Variants of a helical minibinder against an ESAT-6-like protein

The starting design was a 72-residue minibinder whose two helices lay along the helices of its target, an ESAT-6-like protein from Acetivibrio.

Starting binder: SPAKKTYNKMDKAVRSFLKKLAKIEKKVLKEMAGSKGYEEIAKIVMKAGEDAFKALEKLMKDAKAVLEMAKQ

Target, possibly one domain of the protein: MANVIRITPVEVRNSARRIKDKSTEARIFLDTVQKEIDSLKSIWEGKAAQAYVDQFIALRKELEGKLNKCLEDLQLSLNSVADALEQADQEIANKLRK

This is the structural model for those sequences.
Amino acid sequence: MANVIRITPVEVRNSARRIKDKSTEARIFLDTVQKEIDSLKSIWEGKAAQAYVDQFIALRKELEGKLNKCLEDLQLSLNSVADALEQADQEIANKLRK
Amino acid sequence: SPAKKTYNKMDKAVRSFLKKLAKIEKKVLKEMAGSKGYEEIAKIVMKAGEDAFKALEKLMKDAKAVLEMAKQ
Repeated sequence: MANVIRITPVEVRNSARRIKDKSTEARIFLDTVQKEIDSLKSIWEGKAAQAYVDQFIALRKELEGKLNKCLEDLQLSLNSVADALEQADQEIANKLRK
Repeated sequence: SPAKKTYNKMDKAVRSFLKKLAKIEKKVLKEMAGSKGYEEIAKIVMKAGEDAFKALEKLMKDAKAVLEMAKQ
């Protein structure tokens, strides 16, 4: 009998976890970008340098807020898919036993 | 699908951020042109933009791969 390869509820839930881990990795890289931008303060005096740094901080904060919300929604959506797969399988099994 | 809709929201947020970042970088480079220290400032600004793009492009590539797995 040939093996049937299907995506499982466990694999769907693991995918949701993996994307959160990848988002954390991206945040770490953005911390590096933040440090690069902060270094401008050592060579670029005045309010213009601070304004540029502040604009980056504001843009980053807006992005991270939206990404955090999206990641929560994506995890909920993927877990709901896993729940639906489990429920559908249980319903078929129940009908067959009757 | 809710997952596809969420991916599209992520993509929009990332693209908006990169567009806005590129705009302020372009303004900084224009305003600083000819100033003392311009070359060093331009190096830092351009590298920061490149690194931000790479990090977020990688995130979106990984998110798309996760979405494709969930559709199977």

The binder's first helix ran from target L74 and C70, past L63 and L59, to Y52 and the loop residue W44. Its second helix returned along target L40, F29 and K22 toward S15. The structures and binding outcomes described here were all computed, and none was measured. Each variant was made from the running best, initially this design, and compared with it.

1. The first edit was A to L at position 3, in the first helix, where alanine grazed target L74 and S77. The modelled interaction stayed about the same, and the edit was not kept. Leucine rested against target S77 and L78, but contact so near the binder's tip probably counted for little.

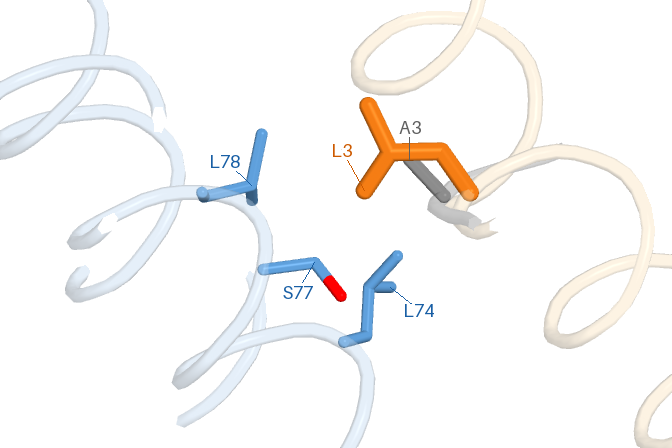
A to L at position 3, with the old side chain gray, the new one orange, and target L74, S77 and L78 blue. The close-ups each come from a single predicted structure, whose polar contacts are dashed; a bond that most other predictions lack is treated as absent in the text.

2. Two second-helix edits came together, F to D at position 53 and V to S at position 66. F53 had no consistent target partner, while V66 lay against target S15 and L78. This variant was expected to be a stronger binder and became the running best. D53 also stayed clear of the target. S66 touched target I19 and made a backbone hydrogen bond to S15, and binder L67 reached target L74 and L78. The smaller serine may have let the helix settle closer, though this pair alone could not assign credit.

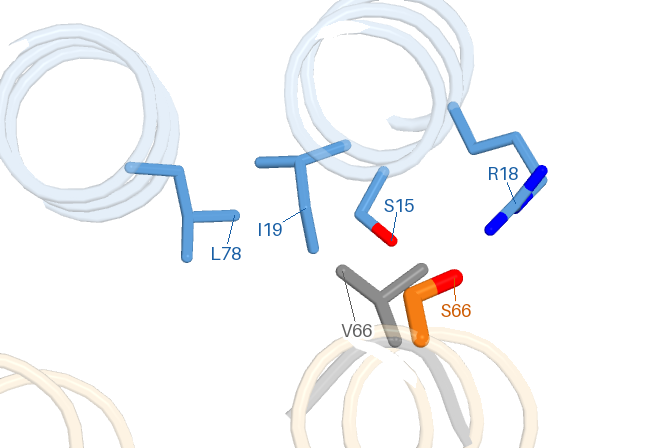
V to S at position 66, with target S15, R18, I19 and L78.

3. The next variant combined I to L at position 44 with A to L at position 70. I44 rested on target L40, and A70 brushed target I7, S15 and L78. The modelled interaction got weaker, and both edits were dropped. L44 still met target L40 and L70 reached target L78 and V81, but salt bridges from binder K47 and D62 to target E36 and K22 disappeared. Either edit might have nudged the second helix out of place.

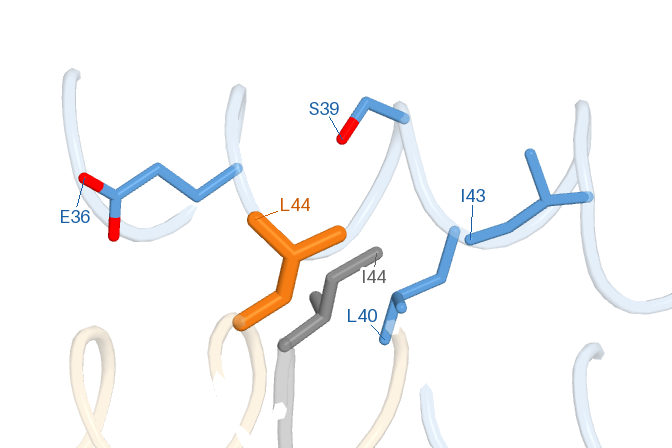
I to L at position 44, with target E36, S39, L40 and I43.

4. S to V at position 66 restored the original residue, replacing the serine that touched target I19 and bonded through its backbone to S15. The result was expected to be a weaker binder, so serine stayed. Valine leaned on target S15 without the hydrogen bond, and binder L67 lost target L74 and L78. Since D53 remained, the comparison supported a role for serine in this background, perhaps in seating its neighbour.

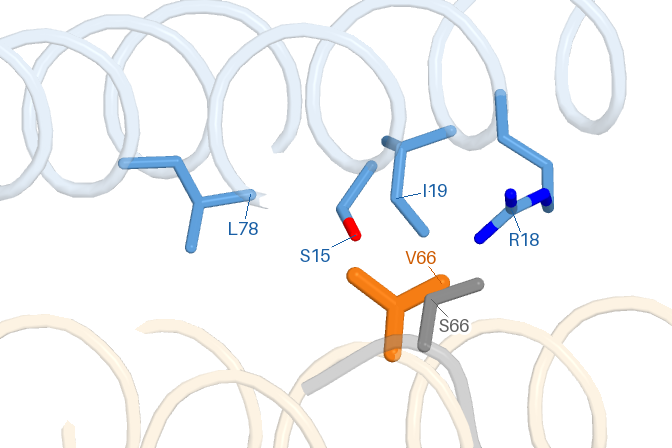
S to V at position 66, with target S15, R18, I19 and L78.

5. Near the binder's end, M to E at position 69 replaced a methionine in light contact with target I7, S15 and R18. Predicted binding hardly moved, and the running best stood. Glutamate formed a salt bridge with target R18, but such pairs often recover little more than the cost of shedding water.

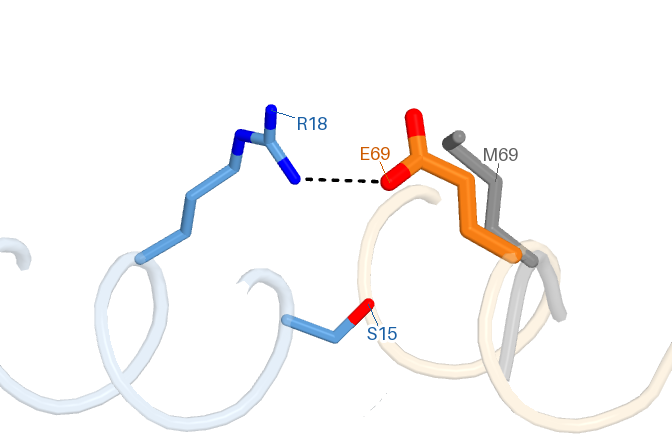
M to E at position 69, with target S15 and R18.

6. Early in the second helix, I to G at position 41 removed a side chain nestled against target L40, I43 and W44. The modelled interaction got stronger, and the edit was carried forward. Glycine only skimmed those residues, but target W44 gained a backbone hydrogen bond from binder G37 and contact with binder V45, while binder E31 met target A48. Removing bulk plausibly let the binder's turn close around the tryptophan.

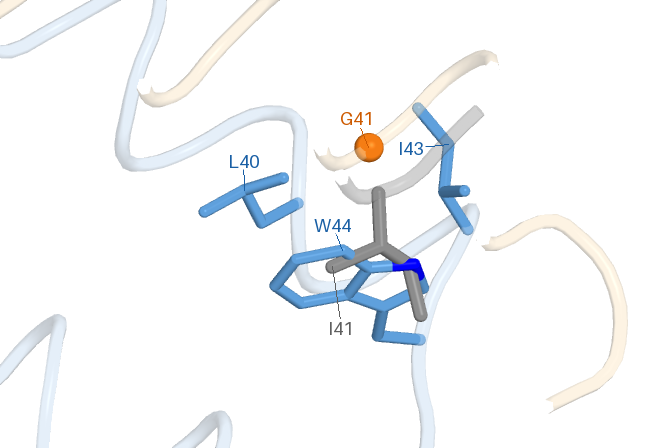
I to G at position 41, with target L40, I43 and W44.

7. Midway along the first helix, F to R at position 17 replaced a ring lying on target L59 and L63. The variant was expected to be a far weaker binder and was set aside. No reliable arrangement of the complex emerged, so there were no new contacts to read. Burying a charge between leucines was the likely difficulty.

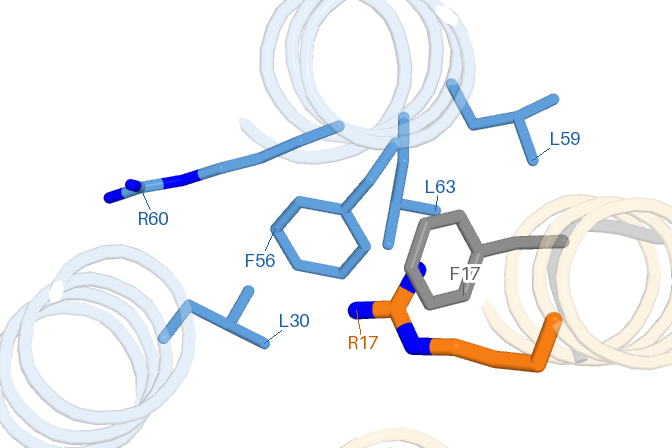
F to R at position 17, laid onto the earlier design's pose, with target L30, F56, L59, R60 and L63.

8. Two turns earlier, M to R at position 10 changed a residue seated against target L67, C70 and L71. The modelled interaction got much weaker, and methionine was retained. The binder could not be placed with confidence. Arginine is long and flexible like methionine, but this nonpolar patch presumably offered nothing to satisfy its charge.

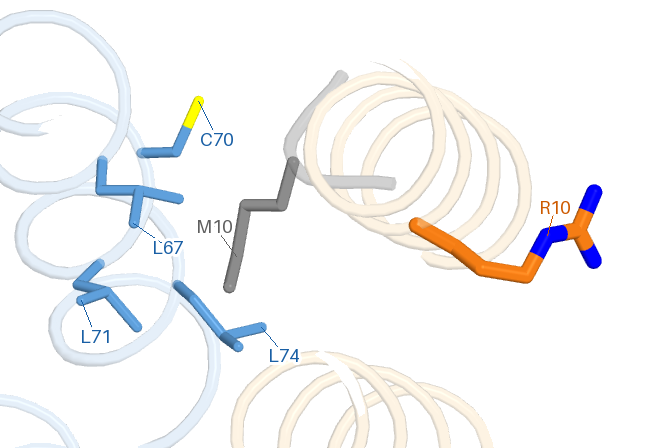
M to R at position 10, laid onto the earlier design's pose, with target L67, C70, L71 and L74.

9. F to L at position 17 was paired with D to E at position 51. F17 covered target L59 and L63, and D51 sat near the like charge of target E36. A far weaker binder was predicted, and neither edit was kept. L17 still touched both leucines and E51 met target F29, while binder D62 lost its salt bridge to target K22. Leucine may have filled the space less completely than the ring, but neither edit was tested alone.

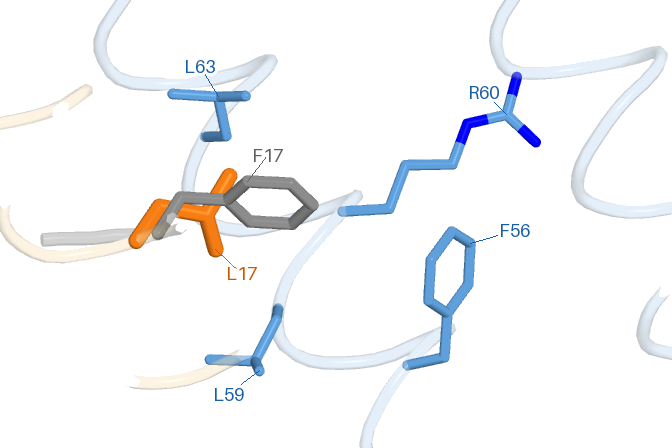
F to L at position 17, with target F56, L59, R60 and L63.

10. F to Y at position 17 added a hydroxyl to the ring facing target L59 and L63. The modelled interaction got weaker, so phenylalanine stayed. Tyrosine kept both contacts, but target Y52 exchanged binder I24 and V45 for K27 and E31, and E31 left target A48. Accommodating the hydroxyl may have disturbed the fit farther along the helix.

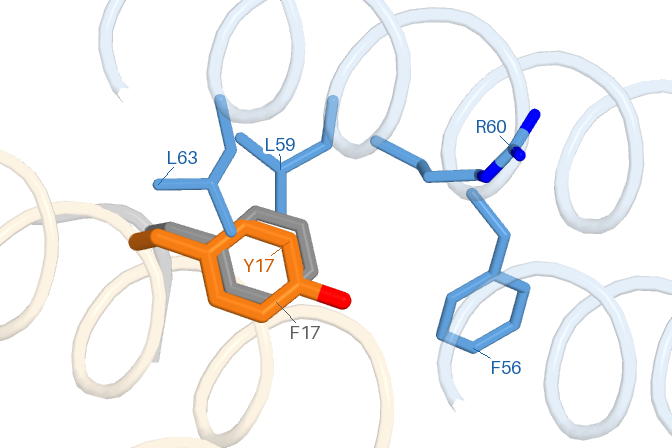
F to Y at position 17, with target F56, L59, R60 and L63.

11. F to Y at position 17 returned alongside I to R at position 24. The ring had rested on target L59 and L63, the isoleucine on target Y52 and Q55. This variant was expected to bind about as well as the running best, which it did not replace. Both new residues kept those partners, and R24 added a hydrogen bond to target Q55. Arginine thus appeared to offset tyrosine's cost, possibly through that bond.

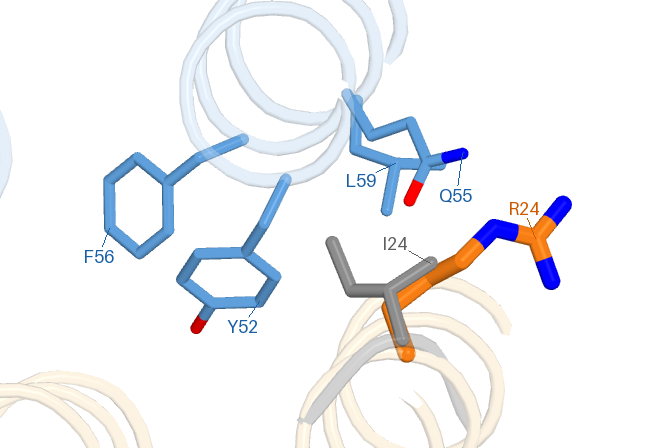
I to R at position 24, with target Y52, Q55, F56 and L59.

12. Late in the first helix, V to F at position 28 enlarged a residue tucked against target W44 and Y52. The modelled interaction got far weaker, and the edit was discarded. The binder adopted a different pose, with F28 on the distant target L74. The space beside the two target rings was probably too tight for a third.

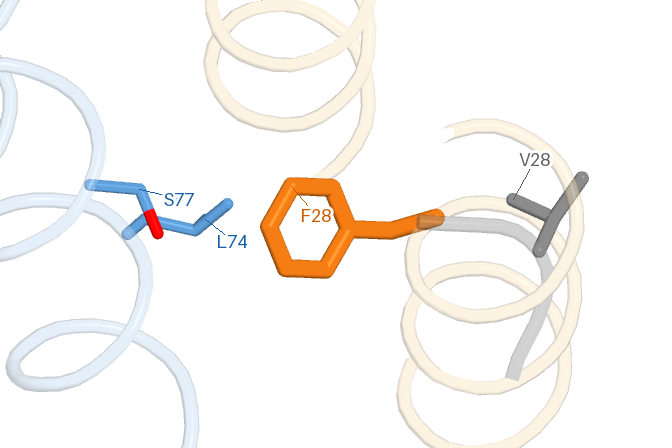
V to F at position 28, with the old binder laid onto the new pose beside target L74 and S77.

13. S to V at position 66 was tried again, now with binder G41 present and serine simply touching target I19. Predicted binding was essentially unchanged, and serine remained. Valine made only glancing contact with target S15, I19 and L78. Serine's earlier advantage seemed to depend on context, as the running best already lacked the hydrogen bond to target S15.

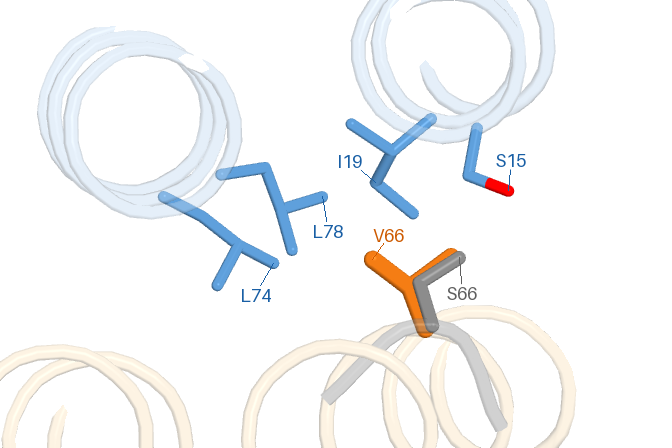
S to V at position 66, with target S15, I19, L74 and L78.

14. I to R at position 44 replaced a second-helix residue then lying against target E36 and L40. The modelled interaction held about level, and the edit was not adopted. Arginine lay along target L40 and I43 and hydrogen-bonded to both the side chain and backbone of S39. Its stem probably stood in for isoleucine while its charged tip found polar partners.

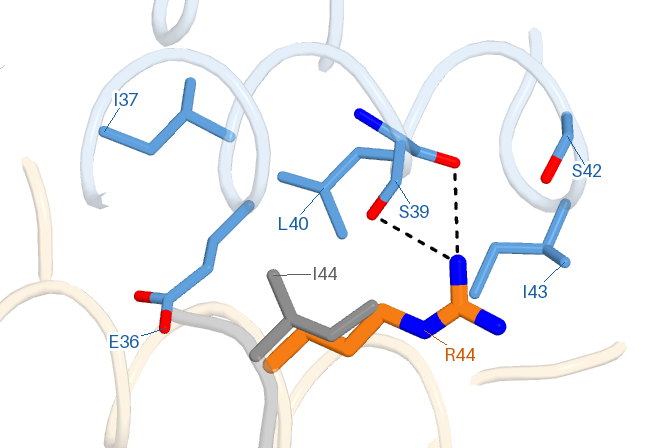
I to R at position 44, with target E36, I37, S39, L40, S42 and I43.

15. Flanking the binder's turn, E to L at position 31 came with Y to A at position 38. E31 had contacted target A48, and Y38 had brushed target W44. The pair was expected to make a much weaker binder and was dropped. L31 moved onto target W44, A38 had no lasting contact, and W44 lost both its hydrogen bond with binder G37 and its contact with binder V45. Disruption around the tryptophan was a plausible cause, though either edit could have been responsible.

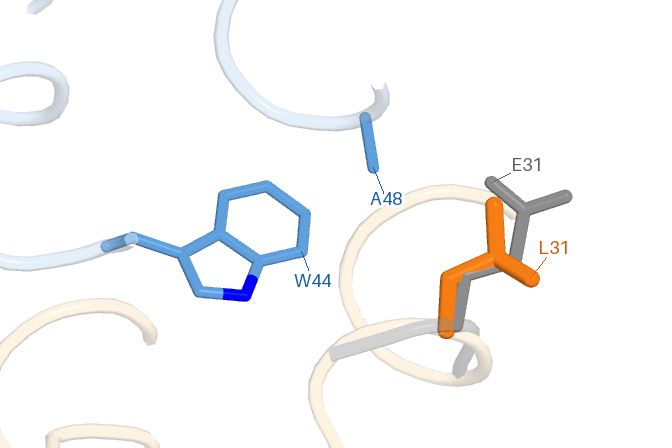
E to L at position 31, with target W44 and A48.

16. V to A at position 28 was combined with A to S at position 48. V28 had sat against target W44 and Y52, and binder A48 against target I37. The modelled interaction was about as strong as before, and the running best stood. However, the pose changed, leaving A28 without a regular partner and S48 just reaching target L74. The tie therefore said little about whether the original interface tolerated these edits.

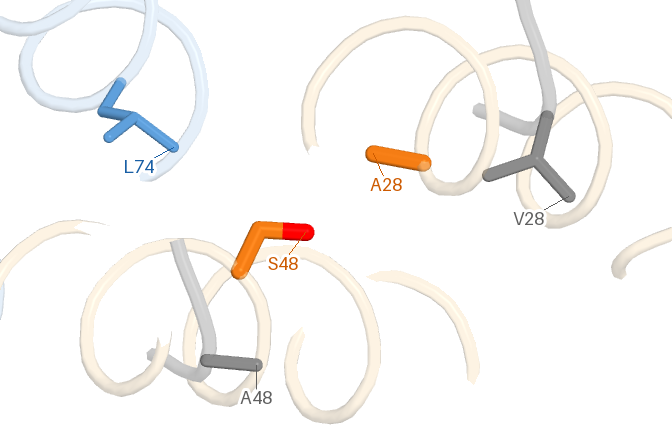
V to A at position 28 and A to S at position 48, with the old binder laid onto the new pose beside target L74.

17. D to L at position 51 removed the negative charge near target E36. No appreciable change in binding was predicted, and aspartate stayed. Leucine settled against target F29 and V33. Trading a possible repulsion for nonpolar contact looked favorable, so the contacts did not explain the lack of gain.

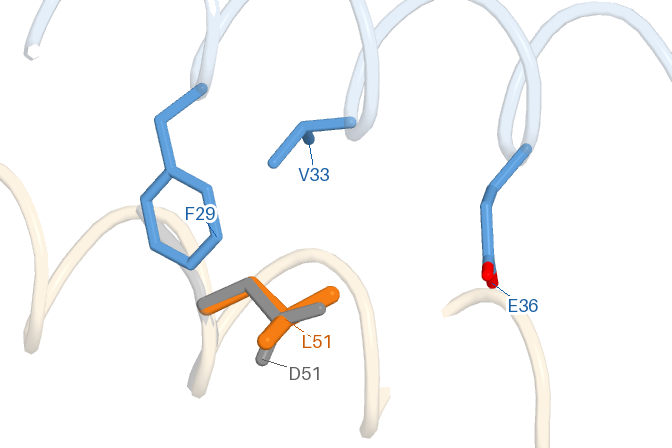
D to L at position 51, with target F29, V33 and E36.

18. In the first helix, V to W at position 14 enlarged a residue that lightly touched target L63 and L67. The modelled interaction got far weaker, and valine was kept. Tryptophan reached target L30, V33, L59, R60 and L63, but with the binder in a different pose. The large ring probably found room only by displacing the rest of the interface.

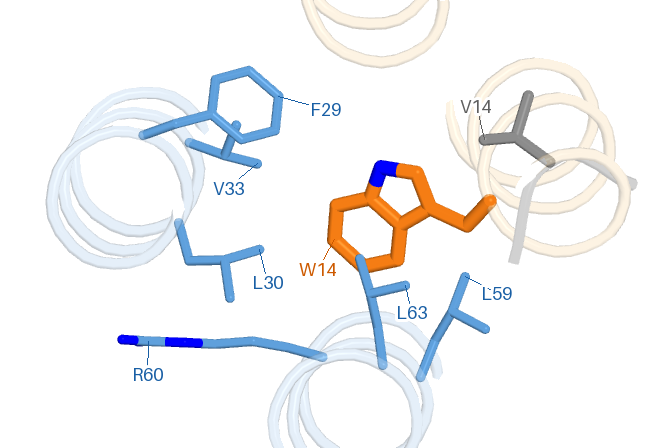
V to W at position 14, with the old binder laid onto the new pose beside target F29, L30, V33, L59, R60 and L63.

19. In the second helix, A to V at position 63 enlarged a residue that just reached target I19. This variant was expected to be a stronger binder and became the running best. Valine made light contact with target I19, K22, L71 and L74, while binder L67 gained target I19 and L78 and binder K9 met target C70. The modest extra bulk may have filled a gap and steadied this end of both helices.

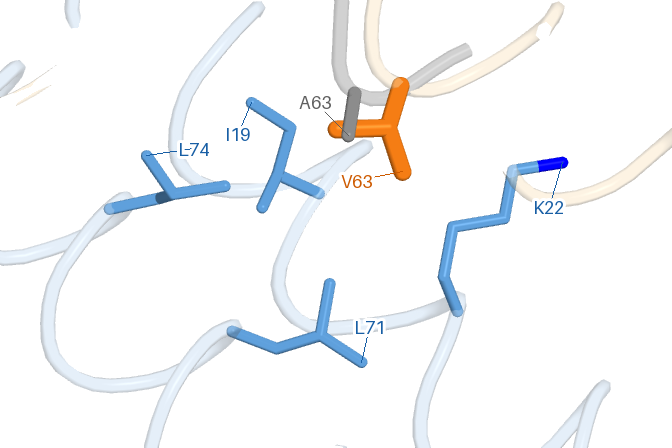
A to V at position 63, with target I19, K22, L71 and L74.

The best design overall carried I to G at position 41, F to D at position 53, A to V at position 63 and V to S at position 66. It was expected to be a far stronger binder than the start, and its interface was predicted with confidence.

Final binder: SPAKKTYNKMDKAVRSFLKKLAKIEKKVLKEMAGSKGYEEGAKIVMKAGEDADKALEKLMKDVKASLEMAKQ

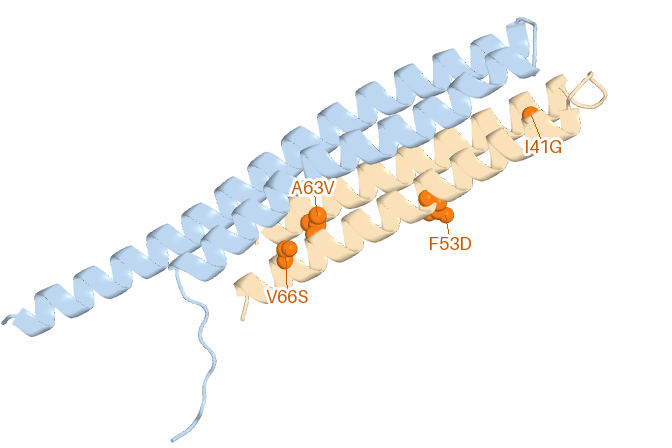
The whole final complex, with the target pale blue, the binder pale orange and side chains that differ from the start as orange spheres.

The predictions favored a nonpolar centre on the binder's first helix, with methionine at position 10 against target L67, C70 and L71, and phenylalanine at position 17 against target L59 and L63. Around target W44 they favored a close fit, with glycine at binder position 41, valines at 28 and 45, and the E31 and Y38 pair left in place. Near target I19 they preferred valine at position 63 and, in one background, serine at 66, each accompanied by more contact from binder L67. Aspartate at position 53 was never assessed alone.

The edits to avoid, by these predictions, were arginine at binder position 10 or 17, tyrosine alone at 17, and large rings at 14 or 28. Charged side chains were tolerated at positions 24, 44 and 69, where they found polar partners, but none of those variants surpassed the running best. The modelled target rewarded side chains sized to let both binder helices lie close against it.